The target is the bacterial ribonuclease VapC.

Target sequence: MVSEFAIIDTNVVVAGVLTGHADSPVARILDGMLAAAFRFVVSEALLAEYRAVLLRPRLRRRHGLSAPEVDALLTGLARHAIVLAPSGDATALAPDPGDQFLWDLLATRADLVLVTGDQRLQQDHGNAQRVLSPQTFAARLQPRPDPDA

Starting minibinder sequence: EESPNMTPAEKERFKLRRIRRLLKNFIENQKRRIRRGKRALREEAGKFSQEEQDAIRKYIVNGKALIVFIKAVIKQDEANDALEIALENQ

A model of the two together, with the target as the first chain:
Amino acid sequence: MVSEFAIIDTNVVVAGVLTGHADSPVARILDGMLAAAFRFVVSEALLAEYRAVLLRPRLRRRHGLSAPEVDALLTGLARHAIVLAPSGDATALAPDPGDQFLWDLLATRADLVLVTGDQRLQQDHGNAQRVLSPQTFAARLQPRPDPDA
Amino acid sequence: EESPNMTPAEKERFKLRRIRRLLKNFIENQKRRIRRGKRALREEAGKFSQEEQDAIRKYIVNGKALIVFIKAVIKQDEANDALEIALENQ
């Protein structure tokens, strides 16, 4: 059982939607978000990014979900998410400016971890110990629990 | 389950059915959570501040609306899938 609060990077959510393999780490993470199997955090910017990326024409052709289905999925995720505003206190620059909002969100609390498939983020000097691969994070998840427990 | 003999189109439809199954499971989970919230308000209200009781009521209302929305989305997508499959086999 993960004791930290997780930030799930967009690439993990997208991969969880695209995979046909229910046992994959990214599928287990997406399933867990919908089932509230672990605590996770979003910001408004992160949720907006999930939607924007899933609705890109190339990805829509791959996953086949309609815009209402994407909205249903994201609303289900948001139902269980803890919403935080990113901190302006981040001292480390992200490897890519487009990821700076994740670094800012990670700086909000010491008990946050970032789950991402991006190896550059996993290897960054400023936050490497707080950044997990999907495989590492999924290995900490329990089998699907009874939803009434 | 996904079959190794599926065409690319069949594999994509199988992925879609997995997500739809997850949404159906989410609906059932939400129904159970709503039931527990209603019971807590009825039987354990003294354990909660007025603000906490209001949050539970809001959770119940929002959960019911979410279930209606997701059910409508699933119903439309199942109809679209059946039409698409029928057209491919014409």

The structures and binding effects described here, however plausible, are computed predictions and not measurements.

## Trial 1: Positions 29 and 30

The binder takes two mutations, N to Y at position 29 and Q to Y at position 30. N29 has no steady partner, while Q30 hydrogen-bonds to target R79 and H80. Predicted binding is much weaker, so the starting design remains the running best. The variant cannot be placed reliably on the target. Losing the glutamine's hydrogen bonds is a plausible cause, but either bulky ring could be responsible.

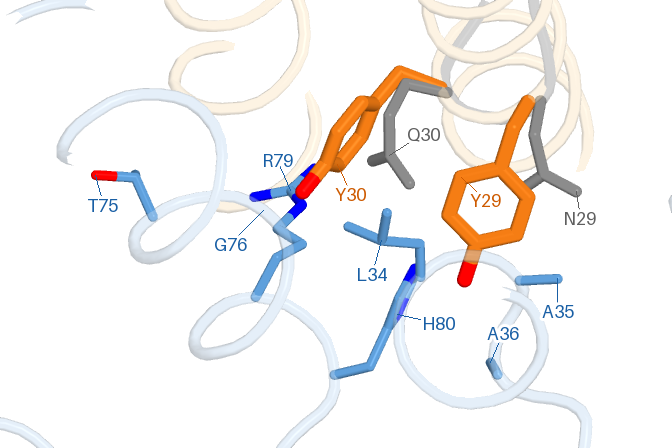
N to Y at position 29 and Q to Y at position 30 are overlaid on the earlier pose, with old side chains gray, new ones orange and target residues, including R79 and H80, blue. Here and below, any dashes link polar atoms that lie close in one sampled model; the text follows the consensus of the predictions, so the two can differ.

## Trial 2: Position 18

The mutation is R to L at position 18. The arginine forms a salt bridge with target D31, hydrogen-bonds to the backbone of target G16 and touches target A22. Predicted affinity falls sharply, and no dependable binding mode emerges. Leucine can supply neither polar interaction, which probably explains the loss.

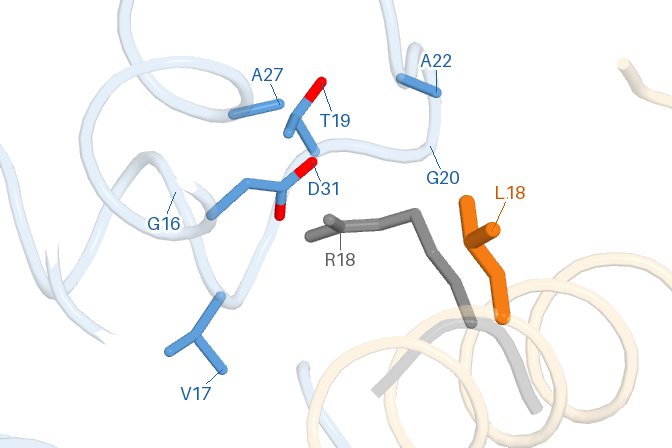
R to L at position 18 is overlaid on the earlier pose near target G16, A22 and D31.

## Trial 3: Position 66

In the binder's second helix, L to N at position 66 replaces a side chain resting against target T75 and R79. Predicted binding is far weaker, leaving the arrangement of the complex uncertain. Threonine and arginine both offer nonpolar carbon surface, which leucine likely covers better than a polar amide can.

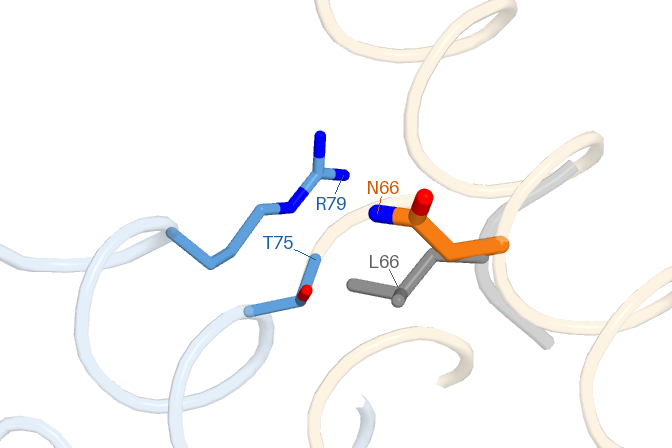
L to N at position 66 is overlaid on the earlier pose beside target T75 and R79.

## Trial 4: Position 12

E to R at position 12 reverses the charge of a first-helix residue that only grazes target R61 and R62. Predicted affinity rises, and this variant becomes the running best.

R12 hydrogen-bonds to the backbone of target R61 and lies against target R62. Elsewhere, binder F14 gains contact with target G20, while binder K15 loses its bond to the backbone of target L18. Charge alone would argue against placing arginine beside arginines, so the benefit probably comes from a long hydrogen-bond donor reaching a backbone carbonyl.

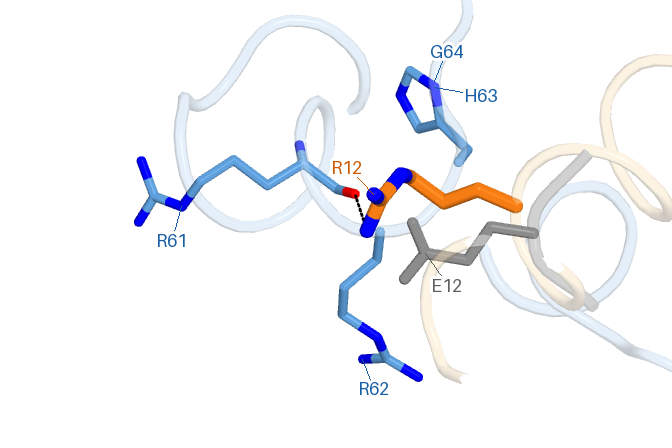
E to R at position 12 is shown with target R61, R62, H63 and G64.

## Trial 5: Position 70

I to E at position 70 alters a second-helix residue in marginal contact with target A72. Predicted affinity falls far below that of the running best, and the variant has no trustworthy placement. So slight a contact does not explain the result. A partly buried charge may be costly here, or it may disturb the binder's own helix packing.

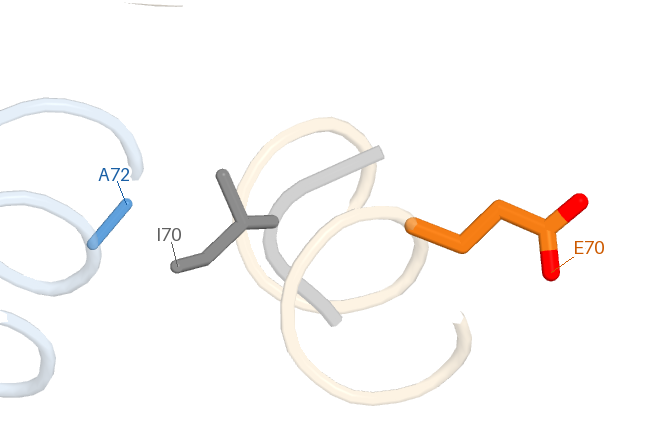
I to E at position 70 is overlaid on the earlier pose next to target A72.

## Trial 6: Positions 18 and 63

This trial pairs R to W at position 18 with G to Q at position 63. R18 bonds to target D31 and the target G16 backbone, while G63 only brushes target R79. The pair makes predicted binding much weaker, with no reliable contacts to inspect. Loss of the arginine could suffice, as trial 2 suggests, though the glutamine may contribute.

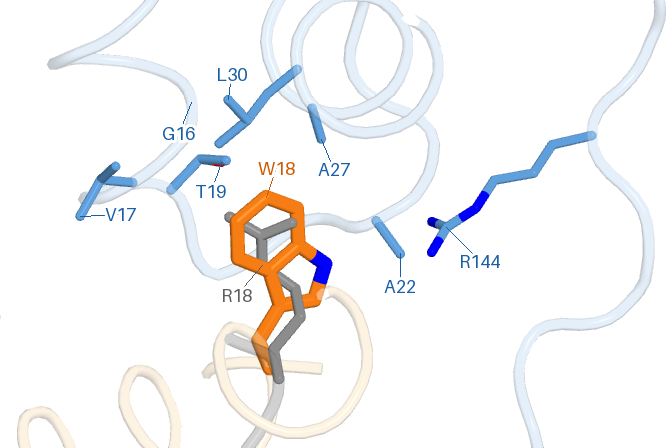
R to W at position 18 appears among target residues including G16, V17, A22 and L30.

## Trial 7: Positions 19 and 20

The mutations are I to L at position 19 and R to M at position 20. I19 sits against target L65, and R20 forms a salt bridge with target E69. Predicted affinity falls steeply, and the binder's placement becomes unclear. A changed hydrophobic shape or the lost charge could be the cause, and this trial cannot separate them.

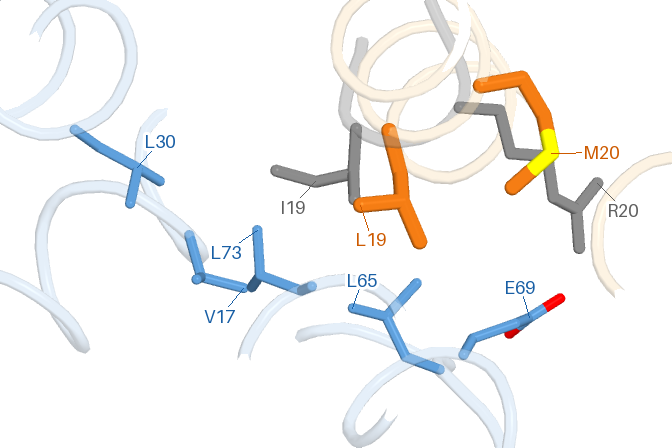
I to L at position 19 and R to M at position 20 are drawn near target L65, E69 and L73.

## Trial 8: Positions 16 and 62

L to R at position 16 comes with N to E at position 62. L16 lies against target G64 and L65, whereas N62 scarcely reaches target R79. Predicted binding is much stronger, and both mutations join R12 in the running best.

R16 keeps the leucine's contacts and adds a hydrogen bond to the target G64 backbone, while E62 forms a salt bridge with target R79. Binder R12 and K15 gain contact with target G64 and H63, respectively. The contact of binder F14 with target G20 lapses, as does the bridge from binder R20 to target E69. Each helix acquires a polar link that plausibly helps, but neither mutation can be credited alone.

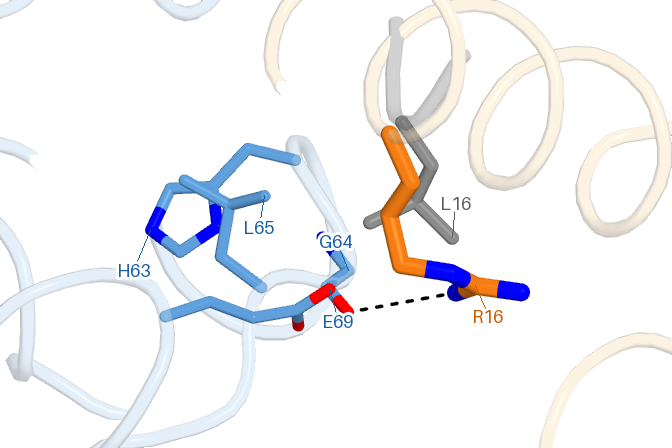
L to R at position 16 is shown with target H63, G64, L65 and E69.

## Trial 9: Position 15

K to Q at position 15 replaces a lysine nestled against target L18 and H63. Predicted binding is weaker, so the lysine stays. Q15 trades that packing for hydrogen bonds to the backbone of target L18 and T19. Binder R18 gains a bond to the target V17 backbone but loses its salt bridge with target D31. The new bonds apparently do not repay the lost packing and charge pairing.

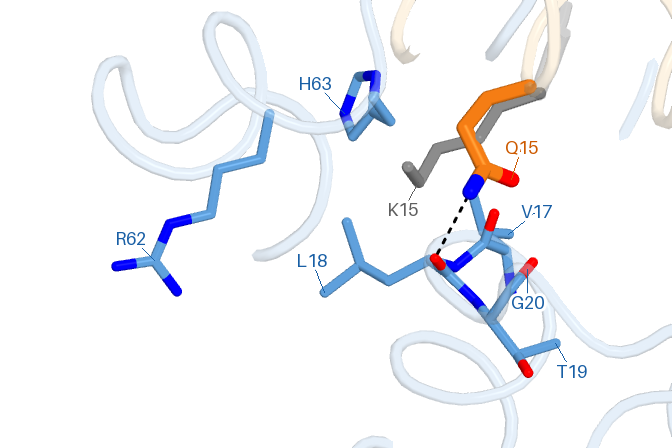
K to Q at position 15 appears near target L18, T19 and H63.

## Trial 10: Position 63

G to F at position 63 puts a large ring where glycine hardly meets target R79. Predicted affinity falls, and the mutation is dropped. F63 does lie against target R79, but that arginine loses its hydrogen bonds with binder Q30 and the binder Y59 backbone, along with its salt bridge to binder E62. The ring seems to disrupt a polar network worth more than the added packing.

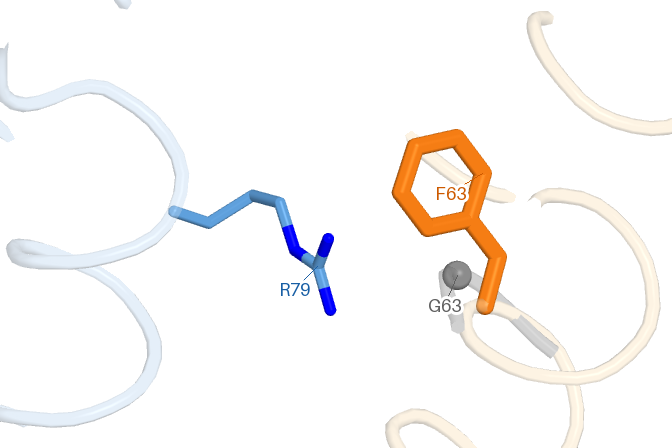
G to F at position 63 is drawn beside target R79.

## Trial 11: Position 15 again

K to V at position 15 puts a short, branched side chain in place of the lysine touching target L18 and H63. Predicted binding is about the same, and the running best stands.

V15 keeps both contacts and adds target V17. Among other shifts, binder K11 bonds to the target L18 backbone but nears the like charge of target R62, and binder R16 loses its bond to target G64 and its contact with target L65. Together with trial 9, this suggests that nonpolar packing matters more than charge at position 15.

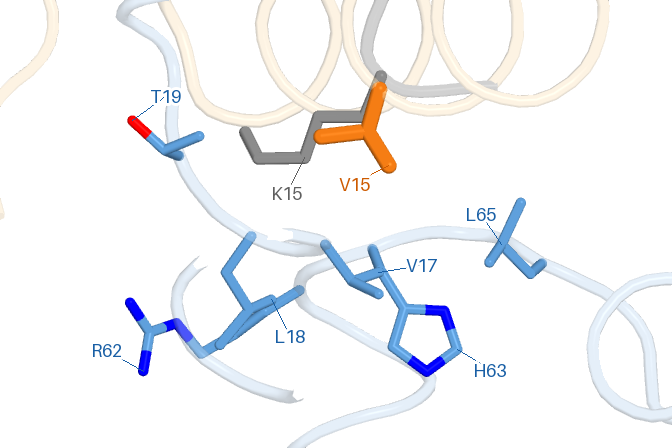
K to V at position 15 is shown near target V17, L18 and H63.

## Trial 12: Position 77

D to S at position 77 changes a second-helix aspartate that touches target E69, another acidic residue. Predicted affinity rises, and the serine is carried into the running best. S77 retains the contact and hydrogen-bonds to that glutamate. The likely benefit is that a neutral donor replaces a repelling negative charge.

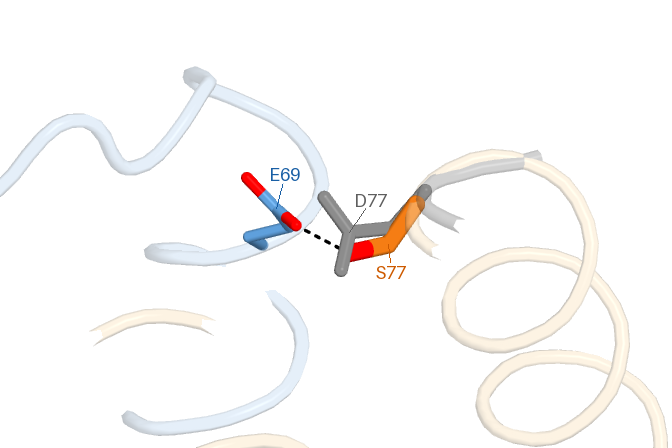
D to S at position 77 appears next to target E69.

## Trial 13: Positions 14 and 16

F to M at position 14 is combined with R to S at position 16. F14 skims target G20, while R16 covers target G64 and L65 and bonds to the former's backbone. The result is weaker predicted binding, and neither mutation is kept.

M14 has no steady partner, and S16 hydrogen-bonds to target E69 instead. Binder Q30 gains a bond to target H80, but binder E1 and E2 lose contacts with target H21 and G20. Serine is probably too short to cover the loop that arginine reaches, although the methionine may share responsibility.

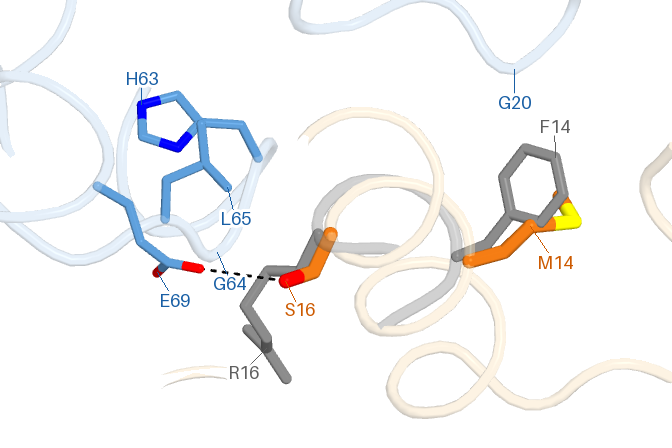
F to M at position 14 and R to S at position 16 are drawn with target G20, G64, L65 and E69.

## Trial 14: Positions 2 and 21

The mutations are E to T at position 2 and R to V at position 21. E2, in the binder's opening loop, touches target G20 and shares a backbone-to-backbone hydrogen bond with it. R21 has no lasting target contact. Predicted affinity holds roughly level, so the running best is retained.

T2 preserves both interactions, and V21 stays out of contact. Binder K15 exchanges its packing against target H63 for bonds to the backbone of target L18 and R62. A main-chain bond needs no particular side chain, which may explain the tolerance at position 2.

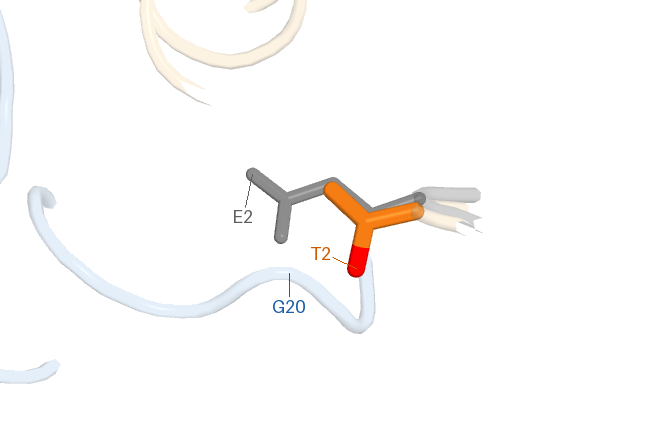
E to T at position 2 is shown beside target G20.

## Trial 15: Position 2 again

E to Y at position 2 replaces the same glutamate, backbone-bonded to target G20. Little changes in predicted binding, and E2 stays. Y2 still touches that glycine but loses the hydrogen bond, binder E1 stops resting against target H21, and binder K15 shifts as in trial 14. These terminal contacts may be worth little, or the lysine's new bonds may compensate.

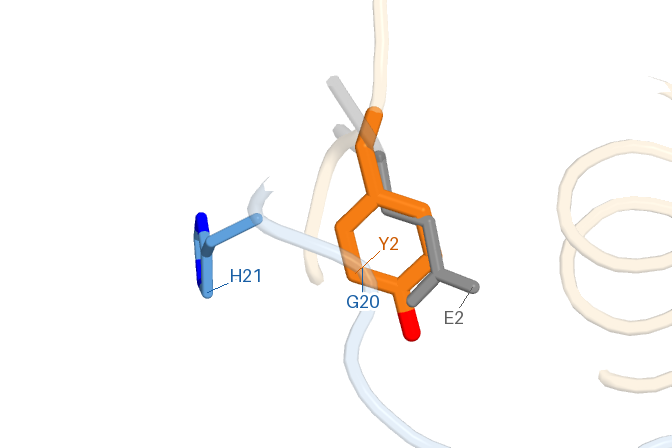
E to Y at position 2 appears with target G20 and H21.

## Trial 16: Position 69

F to K at position 69 removes a ring lying across target D71 and A72. Predicted affinity is essentially unchanged, and the mutation is not adopted. K69 finds no steady partner, while binder L22 gains contact with target L30 and binder N29 bonds to the target A35 backbone. The ring appears dispensable, perhaps because those gains offset its loss.

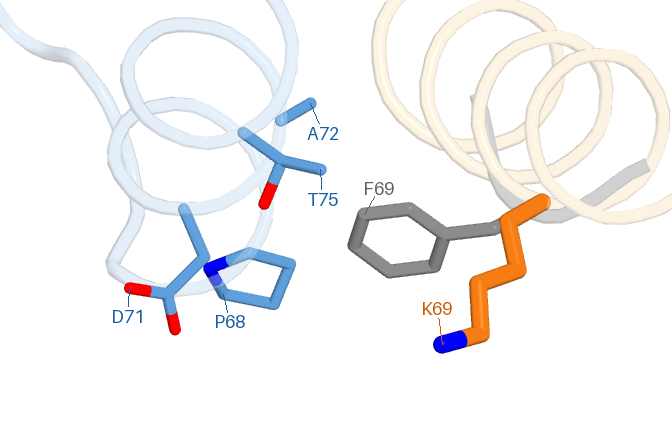
F to K at position 69 is drawn with target P68, D71, A72 and T75.

## Trial 17: Position 1

E to Q at position 1 neutralizes a side chain that touches and hydrogen-bonds to target H21. Predicted binding is comparable, leaving the running best in place. Q1 instead makes a backbone-to-backbone bond with target G20, suggesting that the binder's tip has several similarly useful ways to settle.

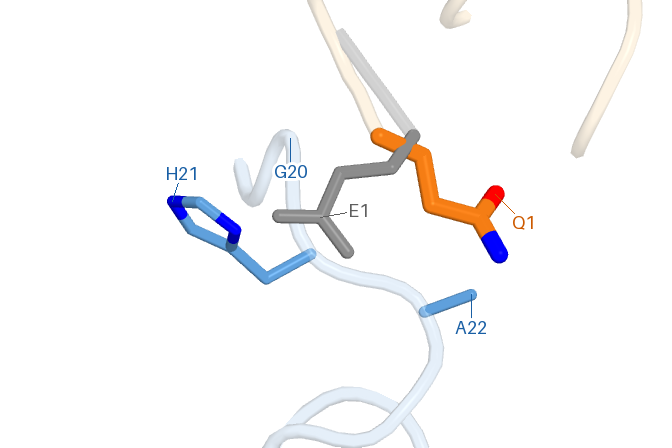
E to Q at position 1 is shown near target G20, H21 and A22.

## Trial 18: Position 70 again

I to V at position 70 trims a carbon from the residue that grazes target A72. There is no clear change in predicted affinity, and isoleucine is retained. V70 makes the same faint contact. Set beside trial 5, this suggests that nonpolar character matters more here than exact size.

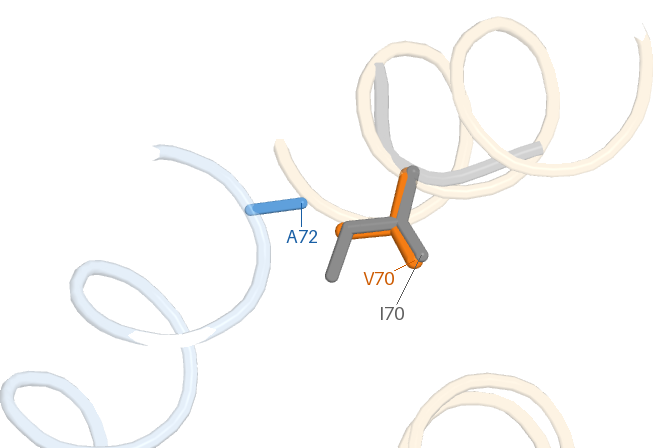
I to V at position 70 appears beside target A72.

## What the predictions favor

The overall best is the design from trial 12, with far stronger predicted binding than the start. It carries E to R at position 12, L to R at position 16, N to E at position 62 and D to S at position 77.

Final sequence: EESPNMTPAEKRRFKRRRIRRLLKNFIENQKRRIRRGKRALREEAGKFSQEEQDAIRKYIVEGKALIVFIKAVIKQSEANDALEIALENQ

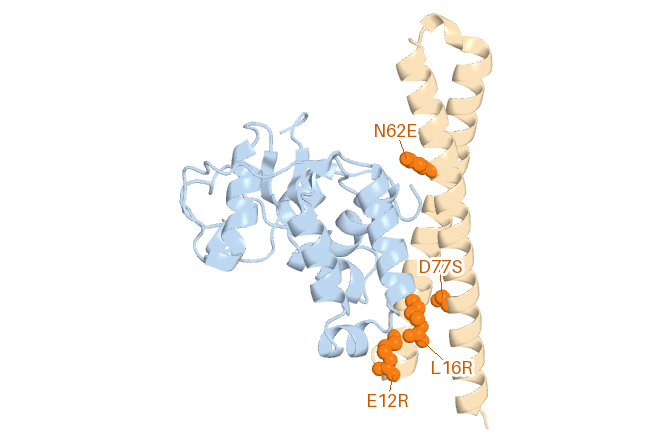
The whole final complex shows the target in pale blue, the binder in pale orange and side chains that differ from the start as orange spheres.

On the binder's first helix, the predictions favor long hydrogen-bond donors: arginines at positions 12 and 16 for the target backbone at R61 and G64, and arginine at 18 for target G16 and D31. Position 15 suits a side chain with nonpolar surface, such as lysine or valine. Around target R79, they favor a polar network from binder Q30, E62 and the Y59 backbone, flanked by leucine at 66 and glycine at 63. The evidence for positions 16, 30 and 62 comes only from paired mutations.

A small neutral donor at position 77 suits target E69, and position 70 is best kept nonpolar. Binder I19, L22, L23, F26 and V73 supply further hydrophobic packing, though none is tested alone, while positions 1, 2, 21 and 69 tolerate the changes tried. The predictions argue against an acid at 70 or 77, a polar amide at 15 or 66, a bulky ring at 63, and giving up the arginine at 18.